Minibinder variants against a Methylococcus conserved domain protein

Target, conserved domain protein from Methylococcus: MSIRTRTPEGGDVTMNEREFATYVEHVFRHHNRVLDELITSEQTALANGDVDADELEEAEADMIRTCDPLNEVIAAEAEQHHASFSTLMKLADVVPECESMTRELEALLHPAPATLGAPRVNSGGAGTSGTGEGPASDTAP

Starting binder: QTLPKYFARMSPEEKAEFTRDYNSIMNKAEALDADSSSTEADKNAVFEEMLALKARADRYERENPEEIKPR

Structure prediction before any mutation:
């Protein structure tokens, strides 16, 4: 049985059922690992200024919502050992999105640079901070 | 029923249309589960419908840049 799905990057891929089951397991384990990391590392990441609290909360909500159908399927399939076609097709739609959101949250928790507690450019709110704050009247000319 | 995230950028009318189509496709998949005589070709046809729906969603995203909506 060939399962047509997308990679987390959005490309098309075709797998047999065994390959797809492995992919699903990887995504499920990755999702749960990132959830555990969130619980244990969120306070530190926020305290270090590595991530904006609103951005982290939004990414968490996105991951949980997107991965919820995967978690439901895993729970339902635990007793059957065999996924039905409708289940496989639902997973083919959901799983790459769940992995994509999981990667986004993971990146927020683990910004690779030595991001200090001091806000170098506020990675979460960074952008073109420029000079719009204190001298707001100075922009009048 | 929860829409896939990539539909989140659509107007309410477009969401309803895609939701109807998504649910129709999922209902076909469930019917194949109940049909012990279903073939791989039957399943591939349903997958093609899902991919076409995703292609429509991707087209919508290209034509309506997402700057207005969160992900």
């Amino acid at each position: 049985m060939s399962i047509r799905t997308r990679t987390p990057e959005g490309g098309d891929v075709t797998m047999n059922e065994r390959e797809f089951a492995t992919y699903v397991e990887h995504v499920f384990r990755h999702h749960n690992r990132v959830l555990d990391e969130l619980i244990t590392s969120e306070q530190t990441a926020l305290a270090n200024g590595d991530v904006d609290a609103d951005e982290l909360e939004e990414a968490e909500a996105d991951m949980i919502r997107t991965c919820d159908p995967l978690n439901e399927v895993i729970a339902a399939e635990a007793e059957q050992h065999h996924a039905s076609f409708s289940t496989l097709m639902k997973l083919a739609d959901v799983v790459p999105e769940c992995e994509s959101m999981t990667r986004e949250l993971e990146a927020l928790l683990h910004p690779a640079p030595a991001t200090l507690g001091a806000p170098r450019v506020n990675s979460g709110g960074a952008g073109t901070s420029g000079t719009g704050e204190g001298p707001a009247s100075d922009t009048a000319p | 029923q929860t829409l896939p995230k990539y539909f989140a950028r659509m107007s309410p009318e477009e969401k309803a249309e895609f939701t109807r189509d998504y649910n129709s496709i999922m209902n076909k998949a469930e019917a194949l589960d109940a049909d012990s005589s279903s073939t791989e070709a039957d399943k591939n046809a349903v997958f093609e419908e899902m991919l076409a729906l995703k292609a429509r969603a991707d087209r919508y995203e290209r034509e309506n840049p997402e700057e207005i909506k969160p992900r």

All structures and binding outcomes here are computational estimates, and none has been measured.

Mutant 1. The starting binder receives p.Met26Gln and p.Asp33His, both in helix 2. Met26 lies against target Ser86, Met89 and Lys90, while Asp33 hydrogen-bonds to target Ser84, Ser86 and the backbone of Phe85 and Ser86. The pair is predicted to weaken binding, so the starting design remains the current lead. No reliable bound arrangement emerges. Losing either the nonpolar packing or the carboxylate's hydrogen bonds could be responsible.

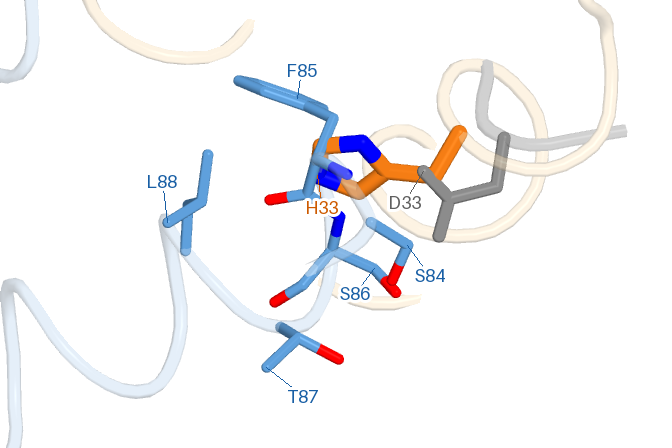
The p.Asp33His edit, laid onto the starting pose near target Ser84, Phe85 and Ser86, with the old side chain gray, the new one orange and target residues blue. Here and below, any dashes link polar atoms that lie close in one sampled model; a bond that most other predictions lack is treated as absent in the text.

Mutant 2. A single edit, p.Met26Leu, replaces the methionine that spans target Ser86, Met89 and Lys90. It is predicted to be harmless but brings no gain, and the current lead stays. Leu26 retains only target Lys90, and binder Phe47 loses contact with target Ala92. The full reach of methionine seems dispensable here.

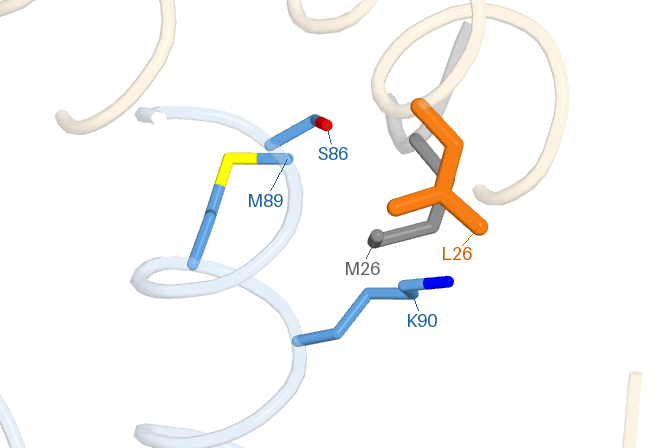
The p.Met26Leu edit beside target Ser86, Met89 and Lys90.

Mutant 3. In helix 3, p.Phe47Met removes a ring that contacts target Ile3, Arg4, Phe85, Met89 and Ala92. The calculation favors this mutant, which becomes the current lead. Met47 rests on target Met1 and Phe85, and binder Asp33 stops packing against that phenylalanine. The reduced contact does not explain the gain, though a flexible chain may fit here more comfortably than a rigid ring.

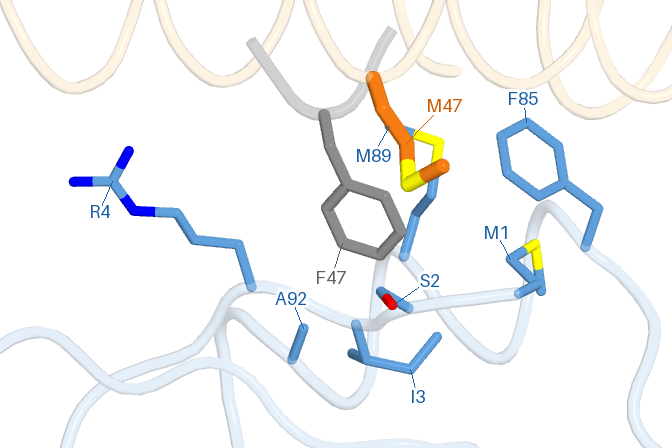
The p.Phe47Met edit among target Met1, Ile3, Arg4, Phe85, Met89 and Ala92.

Mutant 4. The edit p.Ala29Arg changes a helix 2 residue whose methyl group sits against target Phe85 and Ser86. The predicted effect is strongly negative, and alanine is kept. The mutant cannot be placed on the target with confidence. A long, charged side chain probably has no room where the two surfaces approach so closely.

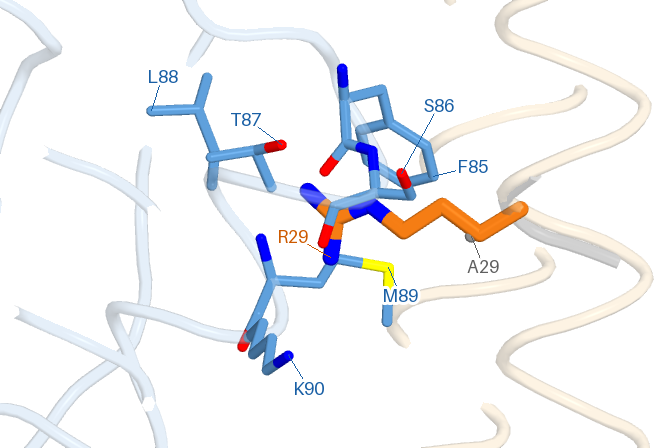
The p.Ala29Arg edit, laid onto the current lead's pose near target Phe85, Ser86 and Met89.

Mutant 5. Helix 3 takes p.Glu48Asp and p.Leu51Asp. In the current lead, Glu48 has no consistent partner and Leu51 leans on target Arg4. Together the edits are expected to enhance affinity greatly, and both are carried forward. Each aspartate forms a salt bridge with target Arg4, and binder Met47 now packs against it too. Carboxylates about a helical turn apart appear well placed to hold the arginine's positive charge, although their separate contributions are unknown.

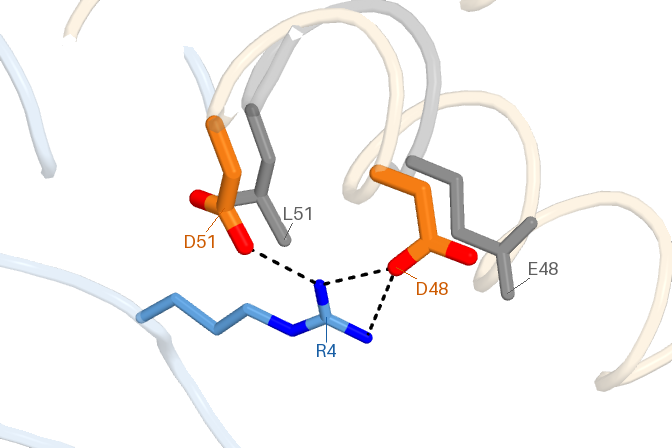
The p.Leu51Asp and p.Glu48Asp edits with target Arg4.

Mutant 6. Here p.Lys5Glu in helix 1 accompanies p.Lys54Arg in helix 3. Lys5 forms a salt bridge with target Asp62 and touches Glu97 and Met101, while Lys54 pairs with target Asp93. Predicted binding is essentially unchanged, and neither edit is retained. Glu5 pairs with target Arg65 instead. Arg54 keeps the Asp93 bridge and lies against target Arg6 despite their like charges. With both charges available on the nearby target surface, position 5 may simply trade partners.

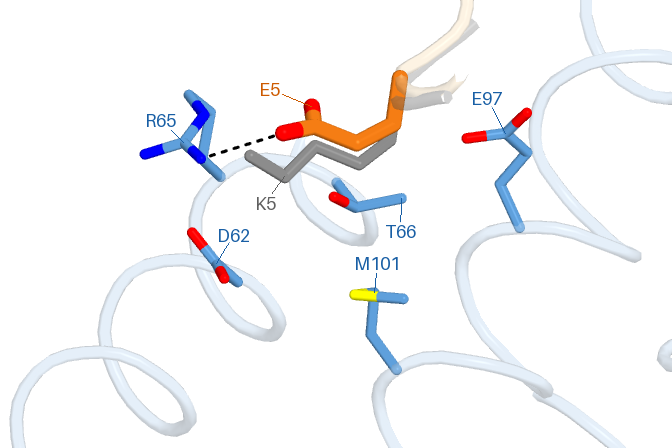
The p.Lys5Glu edit near target Asp62, Arg65, Glu97 and Met101.

Mutant 7. Now p.Lys54Arg is made alone, replacing the lysine paired with target Asp93. The predicted effect is neutral, so the current lead stands. Arg54 preserves the salt bridge, hydrogen-bonds to the backbone of target Arg4 and contacts target Arg6. Either positive side chain seems adequate for Asp93, and the added contacts bring no evident benefit.

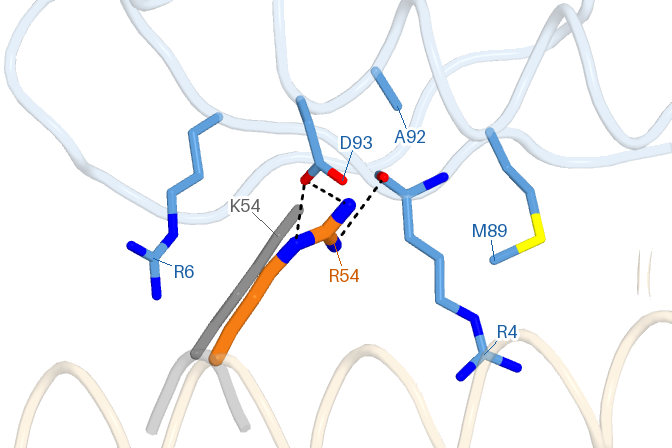
The p.Lys54Arg edit with target Arg4, Arg6 and Asp93.

Mutant 8. The edits p.Lys5Arg, p.Lys43Arg and p.Arg71Lys all preserve charge. Lys5 contacts target Asp62, Glu97 and Met101, Lys43 in helix 3 rests on target Phe85, and the terminal Arg71 only grazes target Met101 and Glu104. The calculation shows no clear preference, and the current lead is kept. Arg5 retains the lysine's partners, adds target Thr66 and approaches the like-charged Arg65. Arg43 still meets Phe85, while Lys71 finds no stable contact. The swaps probably leave the interface chemistry much as it was.

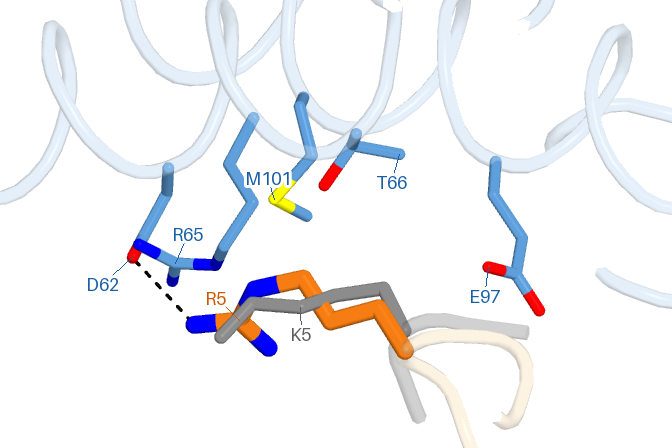
The p.Lys5Arg edit among target Asp62, Arg65, Thr66, Glu97 and Met101.

Mutant 9. This mutant combines p.Tyr6Arg, p.Ile25Leu and p.Lys54Arg, one in each helix. Tyr6 brushes target Arg6 and Glu97, Ile25 just reaches target Met89, and Lys54 pairs with target Asp93. The set is predicted to strengthen binding and becomes the current lead. Binder Arg6 forms a salt bridge with target Asp93, hydrogen-bonds through its backbone to Glu97, and lies against the target's own Arg6 despite the shared charge. Arg54 engages target Asp93 and the Arg4 backbone, Leu25 makes no lasting contact, and binder Tyr22 loses its hydrogen bond to Asp93. Binder Arg71 gains a bridge to target Asp62. Since p.Lys54Arg alone is neutral, the new ion pair at position 6 is a plausible contributor, but it is not isolated.

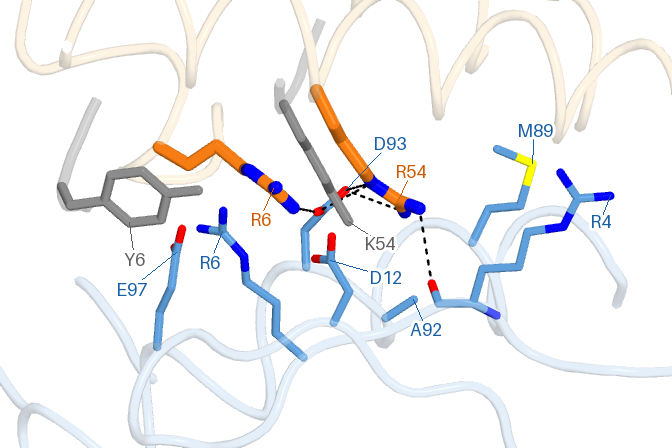
The p.Lys54Arg and p.Tyr6Arg edits near target Arg4, Arg6, Asp93 and Glu97.

Mutant 10. The edits are p.Arg6Trp and, in helix 3, p.Glu40Met and p.Asn44Asp. Binder Arg6 engages target Arg6, Asp93 and Glu97, whereas Glu40 and Asn44 skim target Met1 and Arg4, respectively. The combination is disfavored by the calculation and set aside. Met40 packs against Met1 and Asp44 bridges to Arg4, but Trp6 hardly reaches Asp93 or Glu97, and binder Arg71 loses its bridge to target Asp62. The lost ion pairs may outweigh the additions.

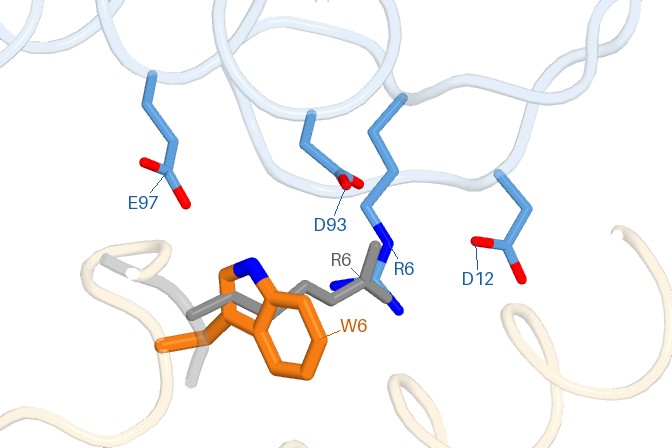
The p.Arg6Trp edit beside target Arg6, Asp12, Asp93 and Glu97.

Mutant 11. Aromatic rings enter helix 3 through p.Lys43Tyr and p.Asp51Trp. Lys43 lies along target Phe85, and Asp51 pairs with target Arg4. Affinity is expected to fall sharply, and the current lead is unchanged. Tyr43 contacts target Met1 and Phe85, while Trp51 covers target Arg4, Thr5 and Arg6 and hydrogen-bonds to the Arg4 backbone. Broader packing apparently cannot replace the salt bridge, though contacts lost by binder Thr2, Pro4 and Lys5 may also matter.

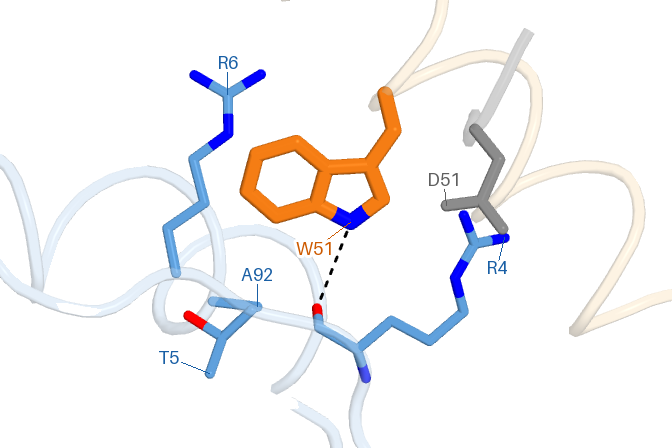
The p.Asp51Trp edit with target Arg4, Thr5, Arg6 and Ala92.

Mutant 12. Tryptophan is introduced by both p.Arg6Trp and p.Asn44Trp. Binder Arg6 pairs with target Asp93 and contacts target Arg6 and Glu97, while Asn44 lightly touches target Arg4. These edits are predicted to be very harmful and are dropped. Trp44 settles on target Ser2 and Arg4, but Trp6 merely grazes Glu97. Binder Arg54 loses its bond to the Arg4 backbone, and binder Arg71 its bridge to target Asp62. Removing the charge at position 6 is again a likely cost, perhaps compounded by bulk at position 44.

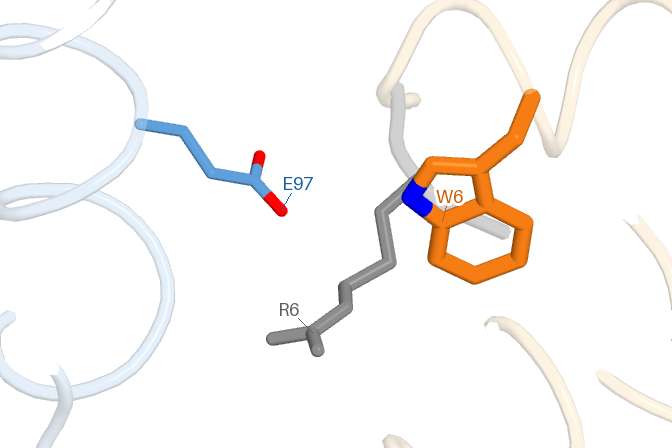
The p.Arg6Trp edit near target Glu97, with the old binder laid onto the new pose.

Mutant 13. This mutant carries p.Asp33Asn and p.Arg71Lys. Asp33 hydrogen-bonds to the target's Ser84 to Ser86 segment, and Arg71 now bridges target Asp62 and Glu104. The calculation strongly disfavors the pair, so both original residues stay. Asn33 keeps the same hydrogen-bond partners, whereas Lys71 disengages. A neutral amide may bind the backbone NH groups at the start of the target helix less well than a carboxylate. However, Arg71 has more to lose than in mutant 8, so either edit could be responsible.

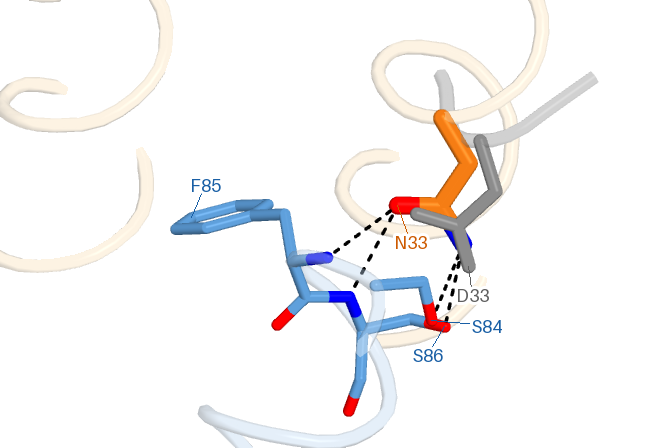
The p.Asp33Asn edit beside target Ser84, Phe85 and Ser86.

Mutant 14. Charges are reversed by p.Lys5Glu, p.Glu17Arg and p.Arg59Glu. Lys5 now lies across target Thr66, Glu97 and Met101, near Arg65, with a backbone hydrogen bond to Glu97. Binder Glu17 in helix 2 and Arg59 in helix 3 have no regular target partners. The predicted effect is negative, and the edits are discarded. Glu5 only hydrogen-bonds to Thr66, and the other new residues remain unengaged. Unlike in mutant 6, the glutamate gains no compensating bridge to Arg65, which may explain the difference, although indirect effects of the other reversals are possible.

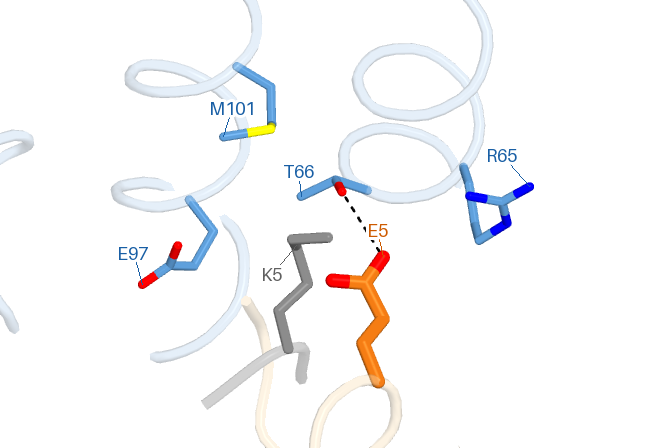
The p.Lys5Glu edit with target Arg65, Thr66, Glu97 and Met101.

Mutant 15. The edits p.Arg6Tyr, p.Met26Leu and p.Met47Tyr come together. Binder Arg6 contacts target Arg6, Asp93 and Glu97; Met26 spans target Ser86, Met89 and Lys90; and Met47 meets target Arg4 and Phe85. Binding is predicted to weaken greatly, leaving the current lead in place. Tyr6 lacks the Asp93 bridge, Leu26 touches only Lys90, and Tyr47 adds target Ile3 and Met89. Because p.Met26Leu alone is neutral in mutant 2, suspicion falls on the lost charge at position 6 and the return of a ring at 47.

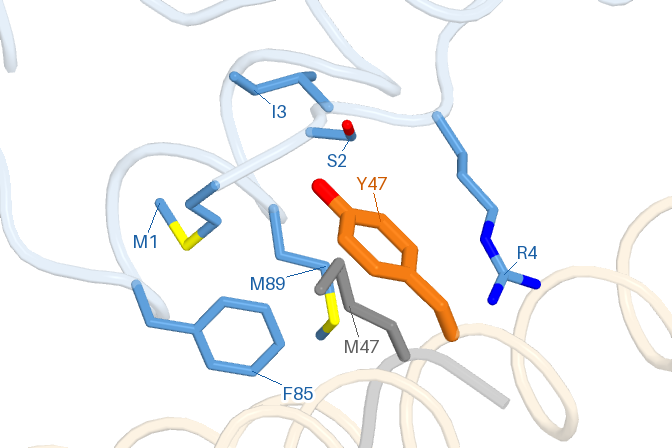
The p.Met47Tyr edit among target Ile3, Arg4, Phe85 and Met89.

Mutant 16. Here the edits are p.Lys5Gln, p.Asn44Gln and p.Arg54Met. Lys5 rests on target Thr66, Glu97 and Met101, Asn44 brushes target Arg4, and Arg54 holds target Asp93 and the Arg4 backbone. The set is expected to reduce affinity substantially and is not kept. Gln44 hydrogen-bonds to the backbone of target Ser2, but Gln5 has no settled contact and Met54 scarcely reaches target Arg6 and Asp93. Removing positive side chains from this largely acidic surface is the likely cost.

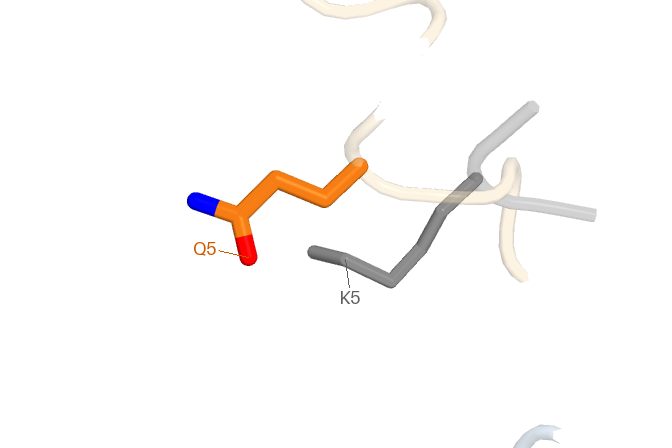
The p.Lys5Gln edit, with the old binder laid onto the new pose and no target residue close enough to draw.

Mutant 17. Both chain ends and helix 3 change with p.Thr2Leu, p.Lys43Leu and p.Arg71Glu. Thr2 touches target Pro69, Lys43 touches target Phe85, and Arg71 pairs with target Asp62 and Glu104. This combination is predicted to be harmful, and the current lead stays. Leu43 maintains the Phe85 contact, but neither Leu2 nor Glu71 holds on to the target. Glutamate is probably repelled by the arginine's former partners, though the lost Pro69 contact could contribute.

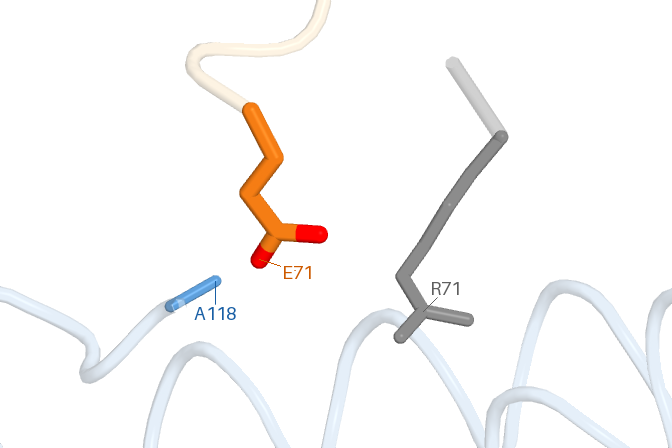
The p.Arg71Glu edit near target Ala118, with the old binder laid onto the new pose.

Mutant 18. In helix 2, p.Glu30Asn replaces a glutamate in marginal contact with target Ser86. The calculation disfavors the edit, and glutamate is retained. Asn30 gains a hydrogen bond to Ser86, while binder Arg71 loses its bridge to target Asp62. The local contacts do not explain the result, which may reflect that distant loss or the change in charge.

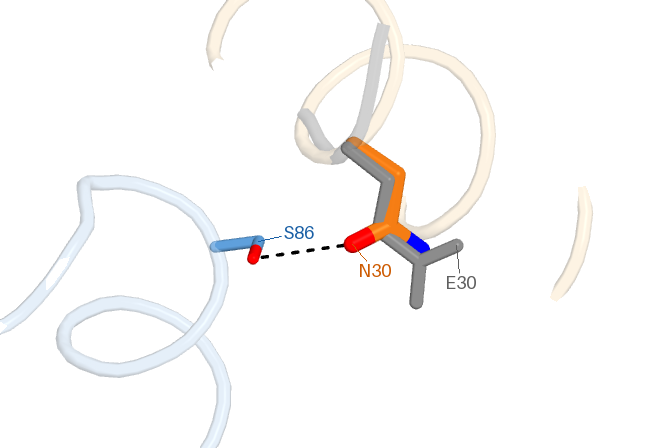
The p.Glu30Asn edit beside target Ser86.

The best design overall is mutant 9, which is predicted to bind far more strongly than the start. It carries p.Tyr6Arg, p.Ile25Leu, p.Phe47Met, p.Glu48Asp, p.Leu51Asp and p.Lys54Arg.

Final binder: QTLPKRFARMSPEEKAEFTRDYNSLMNKAEALDADSSSTEADKNAVMDEMDALRARADRYERENPEEIKPR

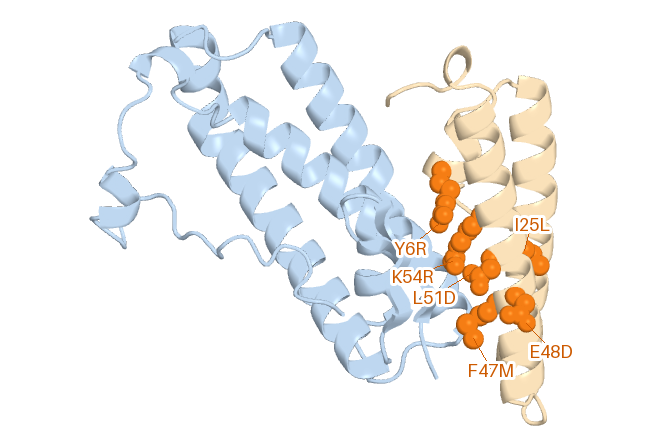
The whole final complex, with the target pale blue, the binder pale orange and side chains that differ from the start as orange spheres.

Against this target, the predictions favor a compact nonpolar patch flanked by matched charges. Binder Met26, Ala29, Leu32, Lys43, Val46, Met47 and Met50 cover target Phe85 and Met89. Methionine is preferred to phenylalanine at 47, and alanine to arginine at 29, while position 26 tolerates leucine. Beside this patch, the favored design keeps Glu30 and uses Asp33 to hydrogen-bond to target Ser84 through Ser86.

Among the charged contacts, where the evidence comes mostly from combined edits, the calculations favor aspartates at binder positions 48 and 51 for target Arg4, and arginine at 6 with a positive residue at 54 for target Asp93. Binder Asp58 pairs with target Arg6, Lys5 lies over target Glu97 and Met101, and Arg71 reaches target Asp62 and Glu104. The predictions argue against crowding position 29, neutralizing Glu30 or Asp33, and trading salt bridges for large nonpolar side chains, even when those touch more of the target.